Scientist: The target is a flavodoxin domain-containing protein from Gordonia, with this sequence: MNKALLICVSVSQGNTRRVAEAMAGALDAKVVEPEEVSADDLTAYDLVGFGSGIFYQRFHSRLRECVTSLPAGGMSGRAFVYGTSGFAPLTTKPLTRGLERAGFTVVGEFCCRGYDTSPPFGWFGGAKRGRPDETDLEAAQSFAQTLVR

The starting design is a 91-residue minibinder: DRVVMALAMLINMIDFYFPTMPPEEQRFAREIRRIITDFKDGLKTPSEILDDLERARRKVQRAEQKYEFTEDLIEITMRVARVRKRELAAQ

Predicted complex (target, then binder):
Amino acid sequence: MNKALLICVSVSQGNTRRVAEAMAGALDAKVVEPEEVSADDLTAYDLVGFGSGIFYQRFHSRLRECVTSLPAGGMSGRAFVYGTSGFAPLTTKPLTRGLERAGFTVVGEFCCRGYDTSPPFGWFGGAKRGRPDETDLEAAQSFAQTLVR
Amino acid sequence: DRVVMALAMLINMIDFYFPTMPPEEQRFAREIRRIITDFKDGLKTPSEILDDLERARRKVQRAEQKYEFTEDLIEITMRVARVRKRELAAQ
């Protein structure tokens, strides 16, 4: 039995929501904001995805706070991390360490490019206009399919 | 001055990601950082900066591996240089 949930914080251009919705089909998962679920709710899921846009080298604070609020050792399922960035994402380690502290087995990560208008990029026409594109969304679906058993 | 501020932010991004780059990408990033620094310090005209960036882009494109972060740095810096060039032409 593979019950999956996608937690998504998507601001500005909706980039990460589009990625989450592409994966949701492959995982038969619903997409929720972190405030819609409790730590106890997460224990009902075999797989939980944690995703946001990446700005100034960090996942969104709402996602980071969701993970840090999980009780140590309270989880036993699988987790993965996903995100979108105007520049190449560098590090998921603080987020994945938090998920491991909570008891999740972290089974993967997926990042792709997304239209970014945060400074300085917004001052000069934005970065990666048109991203995520269809190829990016197909890659997200393929990644999600590797997680289904 | 948004141009100067943007260039400072791009230098900071290069420095933040630099330790994680493969050695070939570090070599490209070092050259791009120097171009951005010369631009920020007013040592070259926007046209000279665009020429330097085009030469750097050709080197990066000849590499067998694709360095998307480095290509993005070049592209955004070219946009910044074009904005400055238009500003100076309007004076």

Where do they meet?

Colleague: Binder helices 1 and 4 cover a hydrophobic patch formed by target F87, P120, F121, W123 and F124. At its edges, binder F16 and Y17 touch target Q57, while binder E68 and D72 form salt bridges with target R113 and K128. Every structure and outcome here is computed, and none is measured.

Scientist: What does the first trial, V80->Y in helix 4, do?

Colleague: It is predicted to bind far worse than the start. V80 rests against target F124, and with tyrosine the binder cannot be placed reliably. The ring may be too bulky for that space.

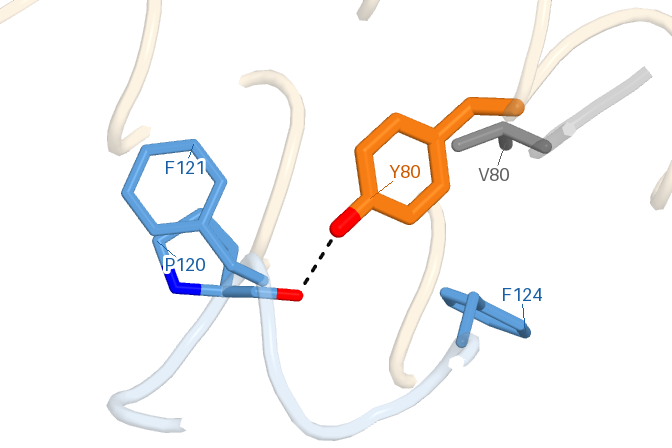
V80->Y near target P120, F121 and F124, with the old side chain gray, the new one orange and target residues blue. Each close-up shows one of several predicted models, with close polar atoms joined by dashes; the description keeps to bonds found in a majority of the models.

Scientist: What about M5->E + M13->L in helix 1?

Colleague: The pair outperforms the start in silico and becomes the current lead. E5 still touches target W123, while L13 keeps target F87 and trades F121 for Y56. Binder M9, L10 and F16 gain contacts with target P119, P120 and Y56, respectively, although binder D72 loses its salt bridge to target R113. Helix 1 may sit more snugly, but neither mutation can be credited alone.

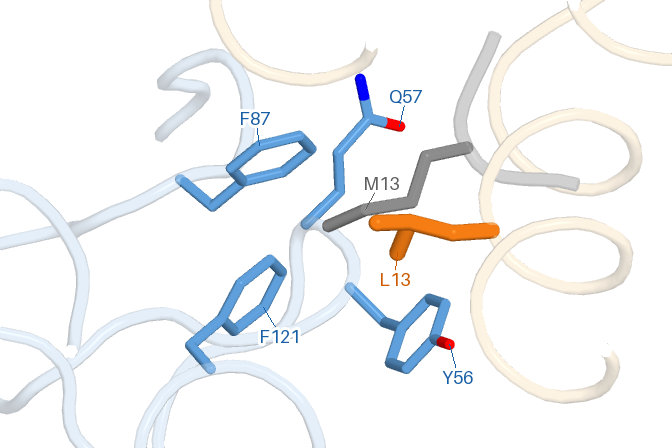
M13->L beside target Y56, Q57, F87 and F121.

Scientist: And R2->K, at the start of that helix?

Colleague: It is a poorer predicted binder than the current lead. Both side chains lie against target W123, so the contacts don't explain the difference. Arginine's flat guanidinium group may suit the indole ring better than lysine's amine.

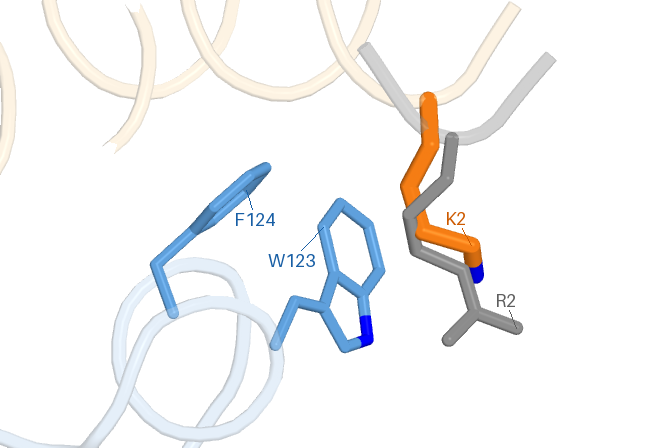
R2->K beside target W123 and F124.

Scientist: How does Y17->N + D72->K fare, changing helices 1 and 4 together?

Colleague: The calculation strongly disfavors it and finds no dependable binding arrangement. In the current lead, Y17 hydrogen-bonds to the backbone of target Y56 and Q57 and touches both, along with A88 and P89. D72 contacts target F87 and pairs with K128. Asparagine probably lacks the reach, and lysine may repel target K128, but their effects cannot be separated.

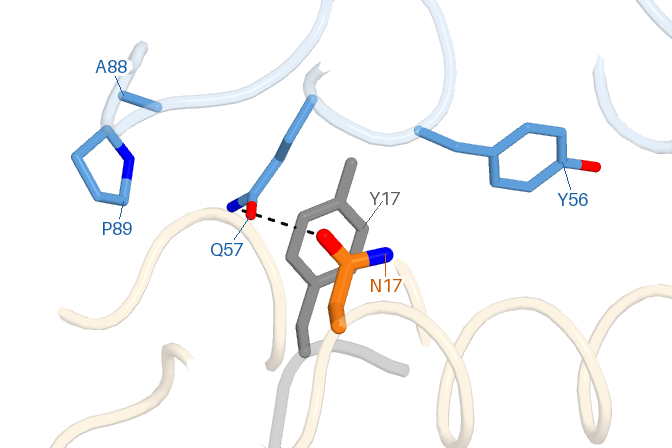
Y17->N with target Y56, Q57, A88 and P89.

Scientist: What happens with R2->E?

Colleague: It underperforms badly in silico, leaving the binder's position uncertain. Given the lysine result, target W123 may prefer a cation over its electron-rich ring, ideally a flat one, and glutamate brings the opposite charge.

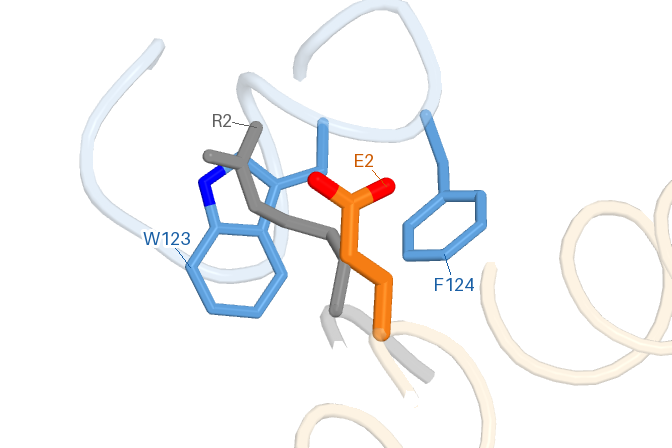
R2->E near target W123 and F124.

Scientist: And L13->I, midway along helix 1?

Colleague: Predicted binding is about the same, so L13 stays. Isoleucine keeps target F87 and touches F121 in place of Y56. A hydrophobic side chain of equal size apparently serves equally well.

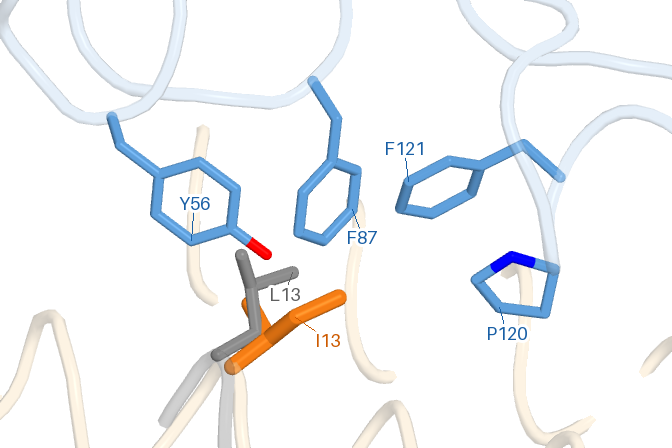
L13->I among target Y56, F87, P120 and F121.

Scientist: What does Y17->W do, a turn further along?

Colleague: It is predicted to destabilize the complex. Tryptophan still touches target Q57, A88 and P89, but the backbone hydrogen bonds disappear, and binder positions 13, 16 and 17 all lose target Y56. The larger ring, lacking tyrosine's hydroxyl, seems a poorer match for this loop.

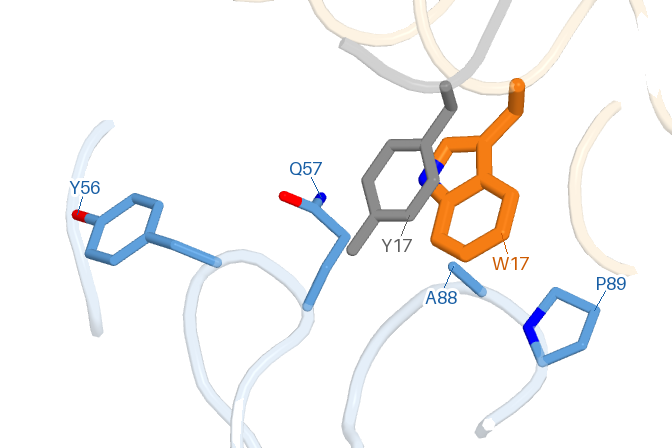
Y17->W beside target Y56, Q57, A88 and P89.

Scientist: How about L73->G + R79->I, both in helix 4?

Colleague: That design is predicted to bind worse. Glycine gives up L73's contact with target F87. Isoleucine keeps target F124 and adds F121 and A127, but cannot make R79's hydrogen bonds to the backbone of target F124 and G126. The binder also shifts: its L13, F16 and Y17 gain interactions with target F121, L90 and Q57, respectively, while its E5 and M9 leave target W123. Either mutation could be responsible.

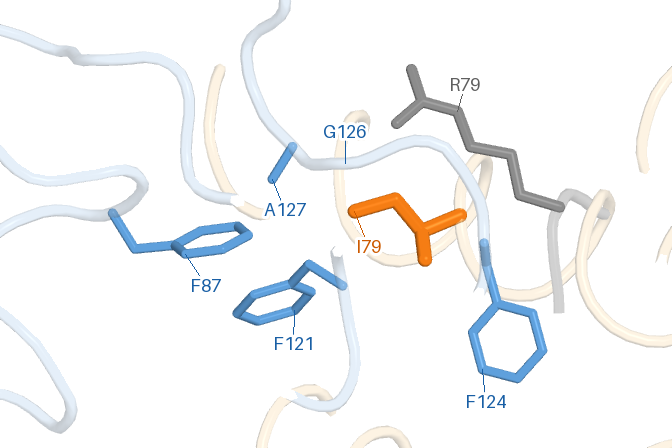
R79->I with target F87, F121, F124, G126 and A127, the old binder laid onto the new pose.

Scientist: And I76->F, between those positions?

Colleague: The calculation favors it, making it the current lead. I76 touches only target F121, whereas phenylalanine reaches F87, P120, F121 and F124, plausibly filling the space among those rings. Binder D72 regains target R113, although binder L13 and F16 lose target Y56.

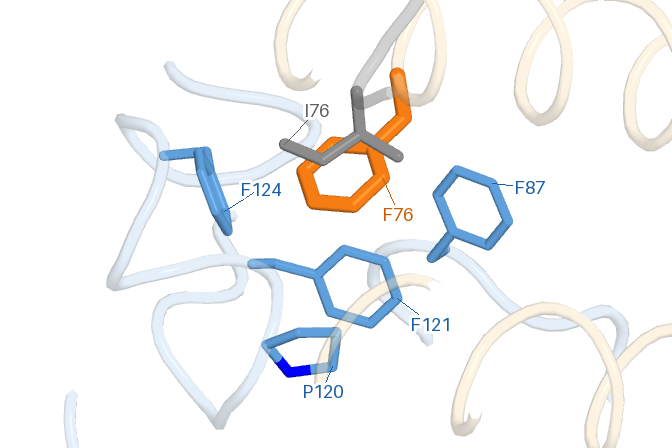
I76->F among target F87, P120, F121 and F124.

Scientist: What comes of F16->P, late in helix 1?

Colleague: It is a far better predicted binder and takes over as the current lead. F16 touches target Q57, while proline makes no lasting contact. Elsewhere, binder L13 recovers target Y56, and binder Y17 and M21 reach target L90. Y17 leaves target A88 and P89, and binder E68 loses its salt bridge to target K128. The benefit looks indirect: proline may reshape the helix end, or removing the ring may let its neighbors settle closer.

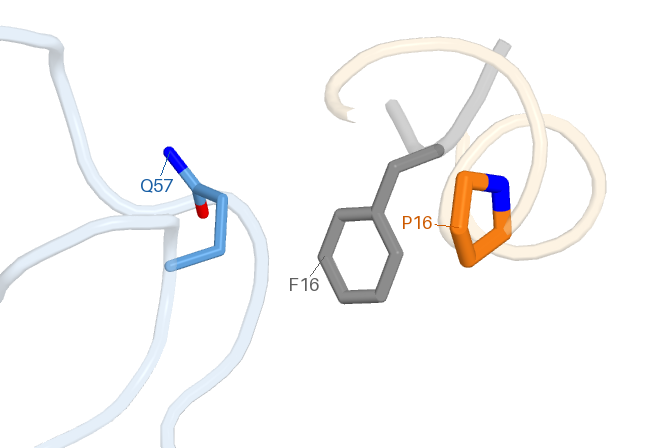
F16->P near target Q57.

Scientist: What about D72->E in helix 4?

Colleague: It is predicted to bind far worse. Glutamate keeps target F87 and the salt bridges to R113 and K128, but loses aspartate's hydrogen bond to the target's A88 backbone. Helix 1 contacts also rearrange, with binder L13 losing target Y56, and binder Y17 and M21 losing target L90. Since the charge is unchanged, the extra length probably spoils the fit.

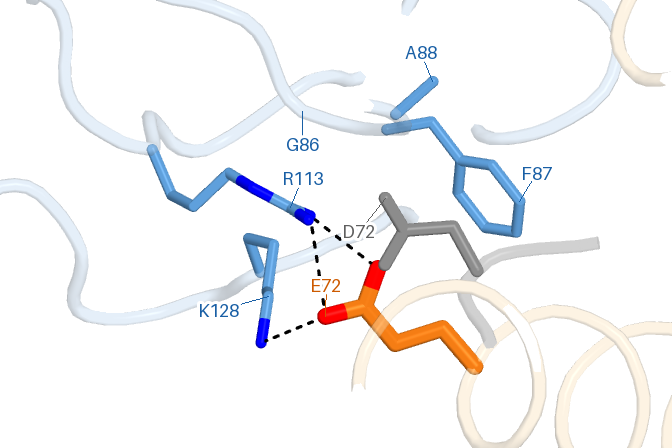
D72->E with target G86, F87, A88, R113 and K128.

Scientist: And L10->V in helix 1?

Colleague: The calculation has no real preference, and L10 is kept. Leucine only grazes target F87 and F121, and valine has no persistent contact, so there seems little to lose.

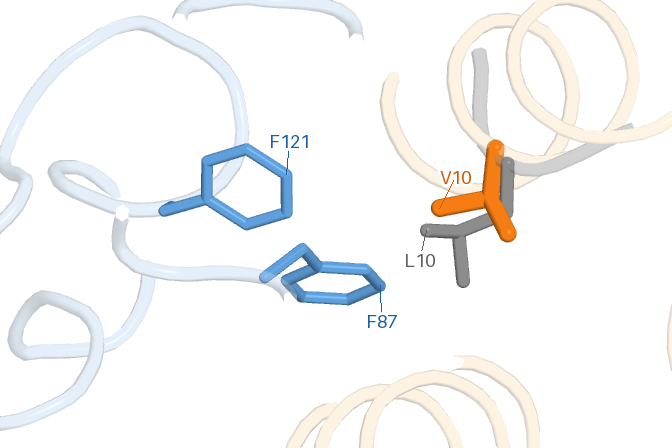
L10->V near target F87 and F121.

Scientist: How does L13->V compare?

Colleague: It underperforms the current lead by a wide margin in silico. Leucine spans target Y56, Q57 and F87, but valine reaches only F87. Binder M21 and F69 also lose target L90, and F69 loses target Q57. Because isoleucine, also beta-branched, is tolerated in an earlier lead, valine's smaller size is the likelier problem.

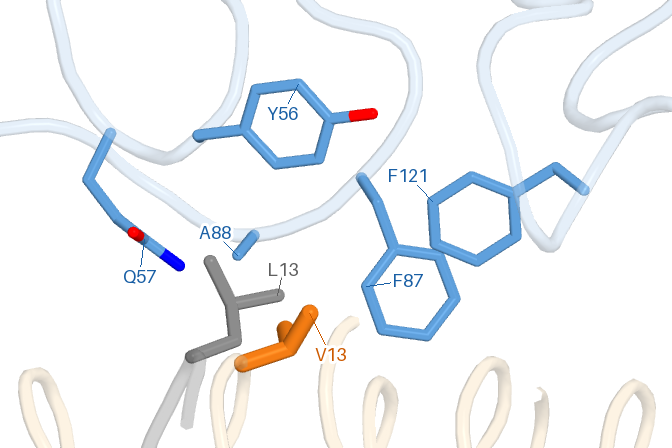
L13->V among target Y56, Q57, F87, A88 and F121.

Scientist: What does E5->D do, earlier in that helix?

Colleague: The predicted stability of the complex hardly changes, so E5 remains. Both acids touch target W123, which suggests that this contact tolerates a shorter side chain.

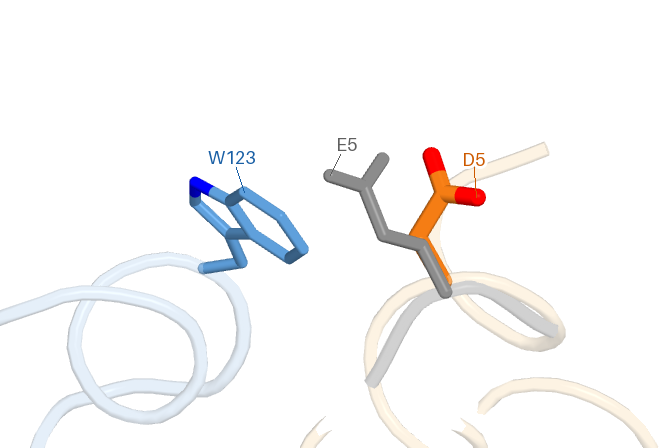
E5->D beside target W123.

Scientist: And T20->W, at the end of helix 1?

Colleague: It performs about level with the current lead in silico and is not carried forward. Threonine just brushes target L90, whereas tryptophan lies against target T91 and K93, and binder Y17 gains a hydrogen bond to the target's Y56 backbone. These additions may be too exposed to contribute much.

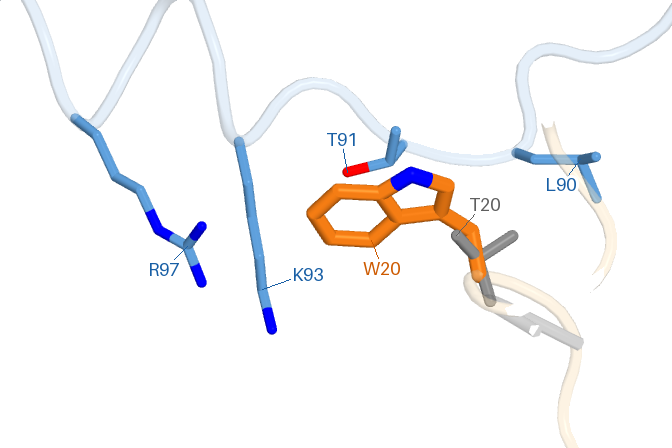
T20->W with target L90, T91, K93 and R97.

Scientist: What about A56->V in the binder's helix 3?

Colleague: It is neither favored nor disfavored, and alanine stays. Neither side chain makes sustained contact with the target, which probably explains the result.

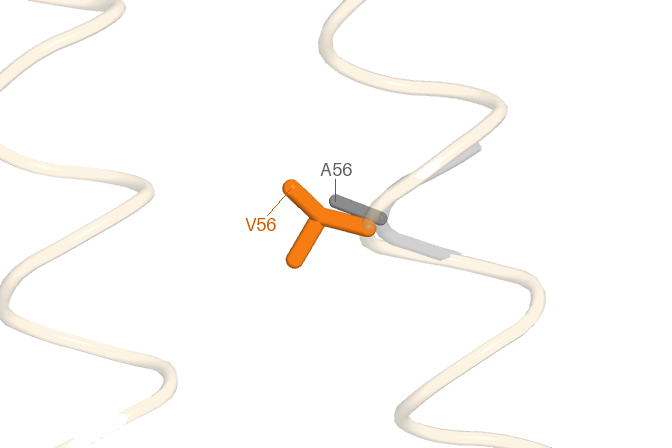
A56->V, with no target residue close enough to be drawn.

Scientist: Which design is best overall?

Colleague: The one carrying M5->E + M13->L + F16->P + I76->F. It is predicted to bind far better than the start, with a confidently modelled interface. Its sequence is: DRVVEALAMLINLIDPYFPTMPPEEQRFAREIRRIITDFKDGLKTPSEILDDLERARRKVQRAEQKYEFTEDLIEFTMRVARVRKRELAAQ

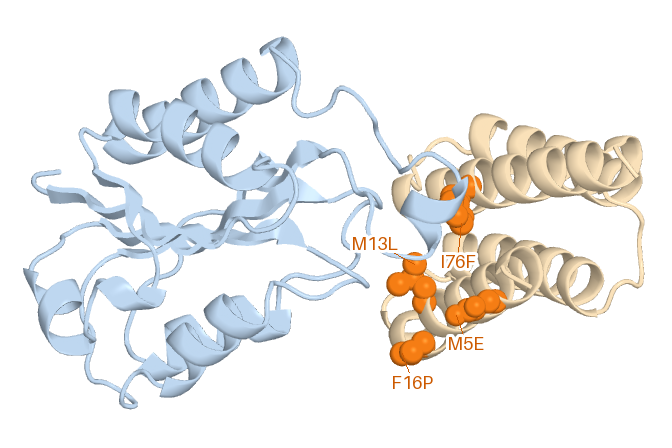
The whole final complex, with the target pale blue, the binder pale orange and side chains that differ from the start as orange spheres.

Scientist: So what does this target want from a binder?

Colleague: The predictions favor hydrophobic side chains sized to its aromatic patch. On the binder, that means phenylalanine at 76 among target F87, P120, F121 and F124, something leucine-sized at 13 against target F87, and a compact valine at 80 against target F124. Proline is preferred to phenylalanine at binder position 16, apparently helping its neighbors reach target L90.

Around that core, they favor binder R2 against target W123, tyrosine at 17 beside target Q57 and L90, and aspartate at 72 to engage target R113, K128 and the A88 backbone. Binder L73 and R79 also look worth keeping, although they are only changed together.

The calculation argues against tyrosine at binder position 80, valine at 13, tryptophan at 17, glutamate at 72, and lysine or glutamate at 2, so preserving charge is not always enough. Binder positions 5, 10, 20 and 56 appear more forgiving, at least of the mutations tried.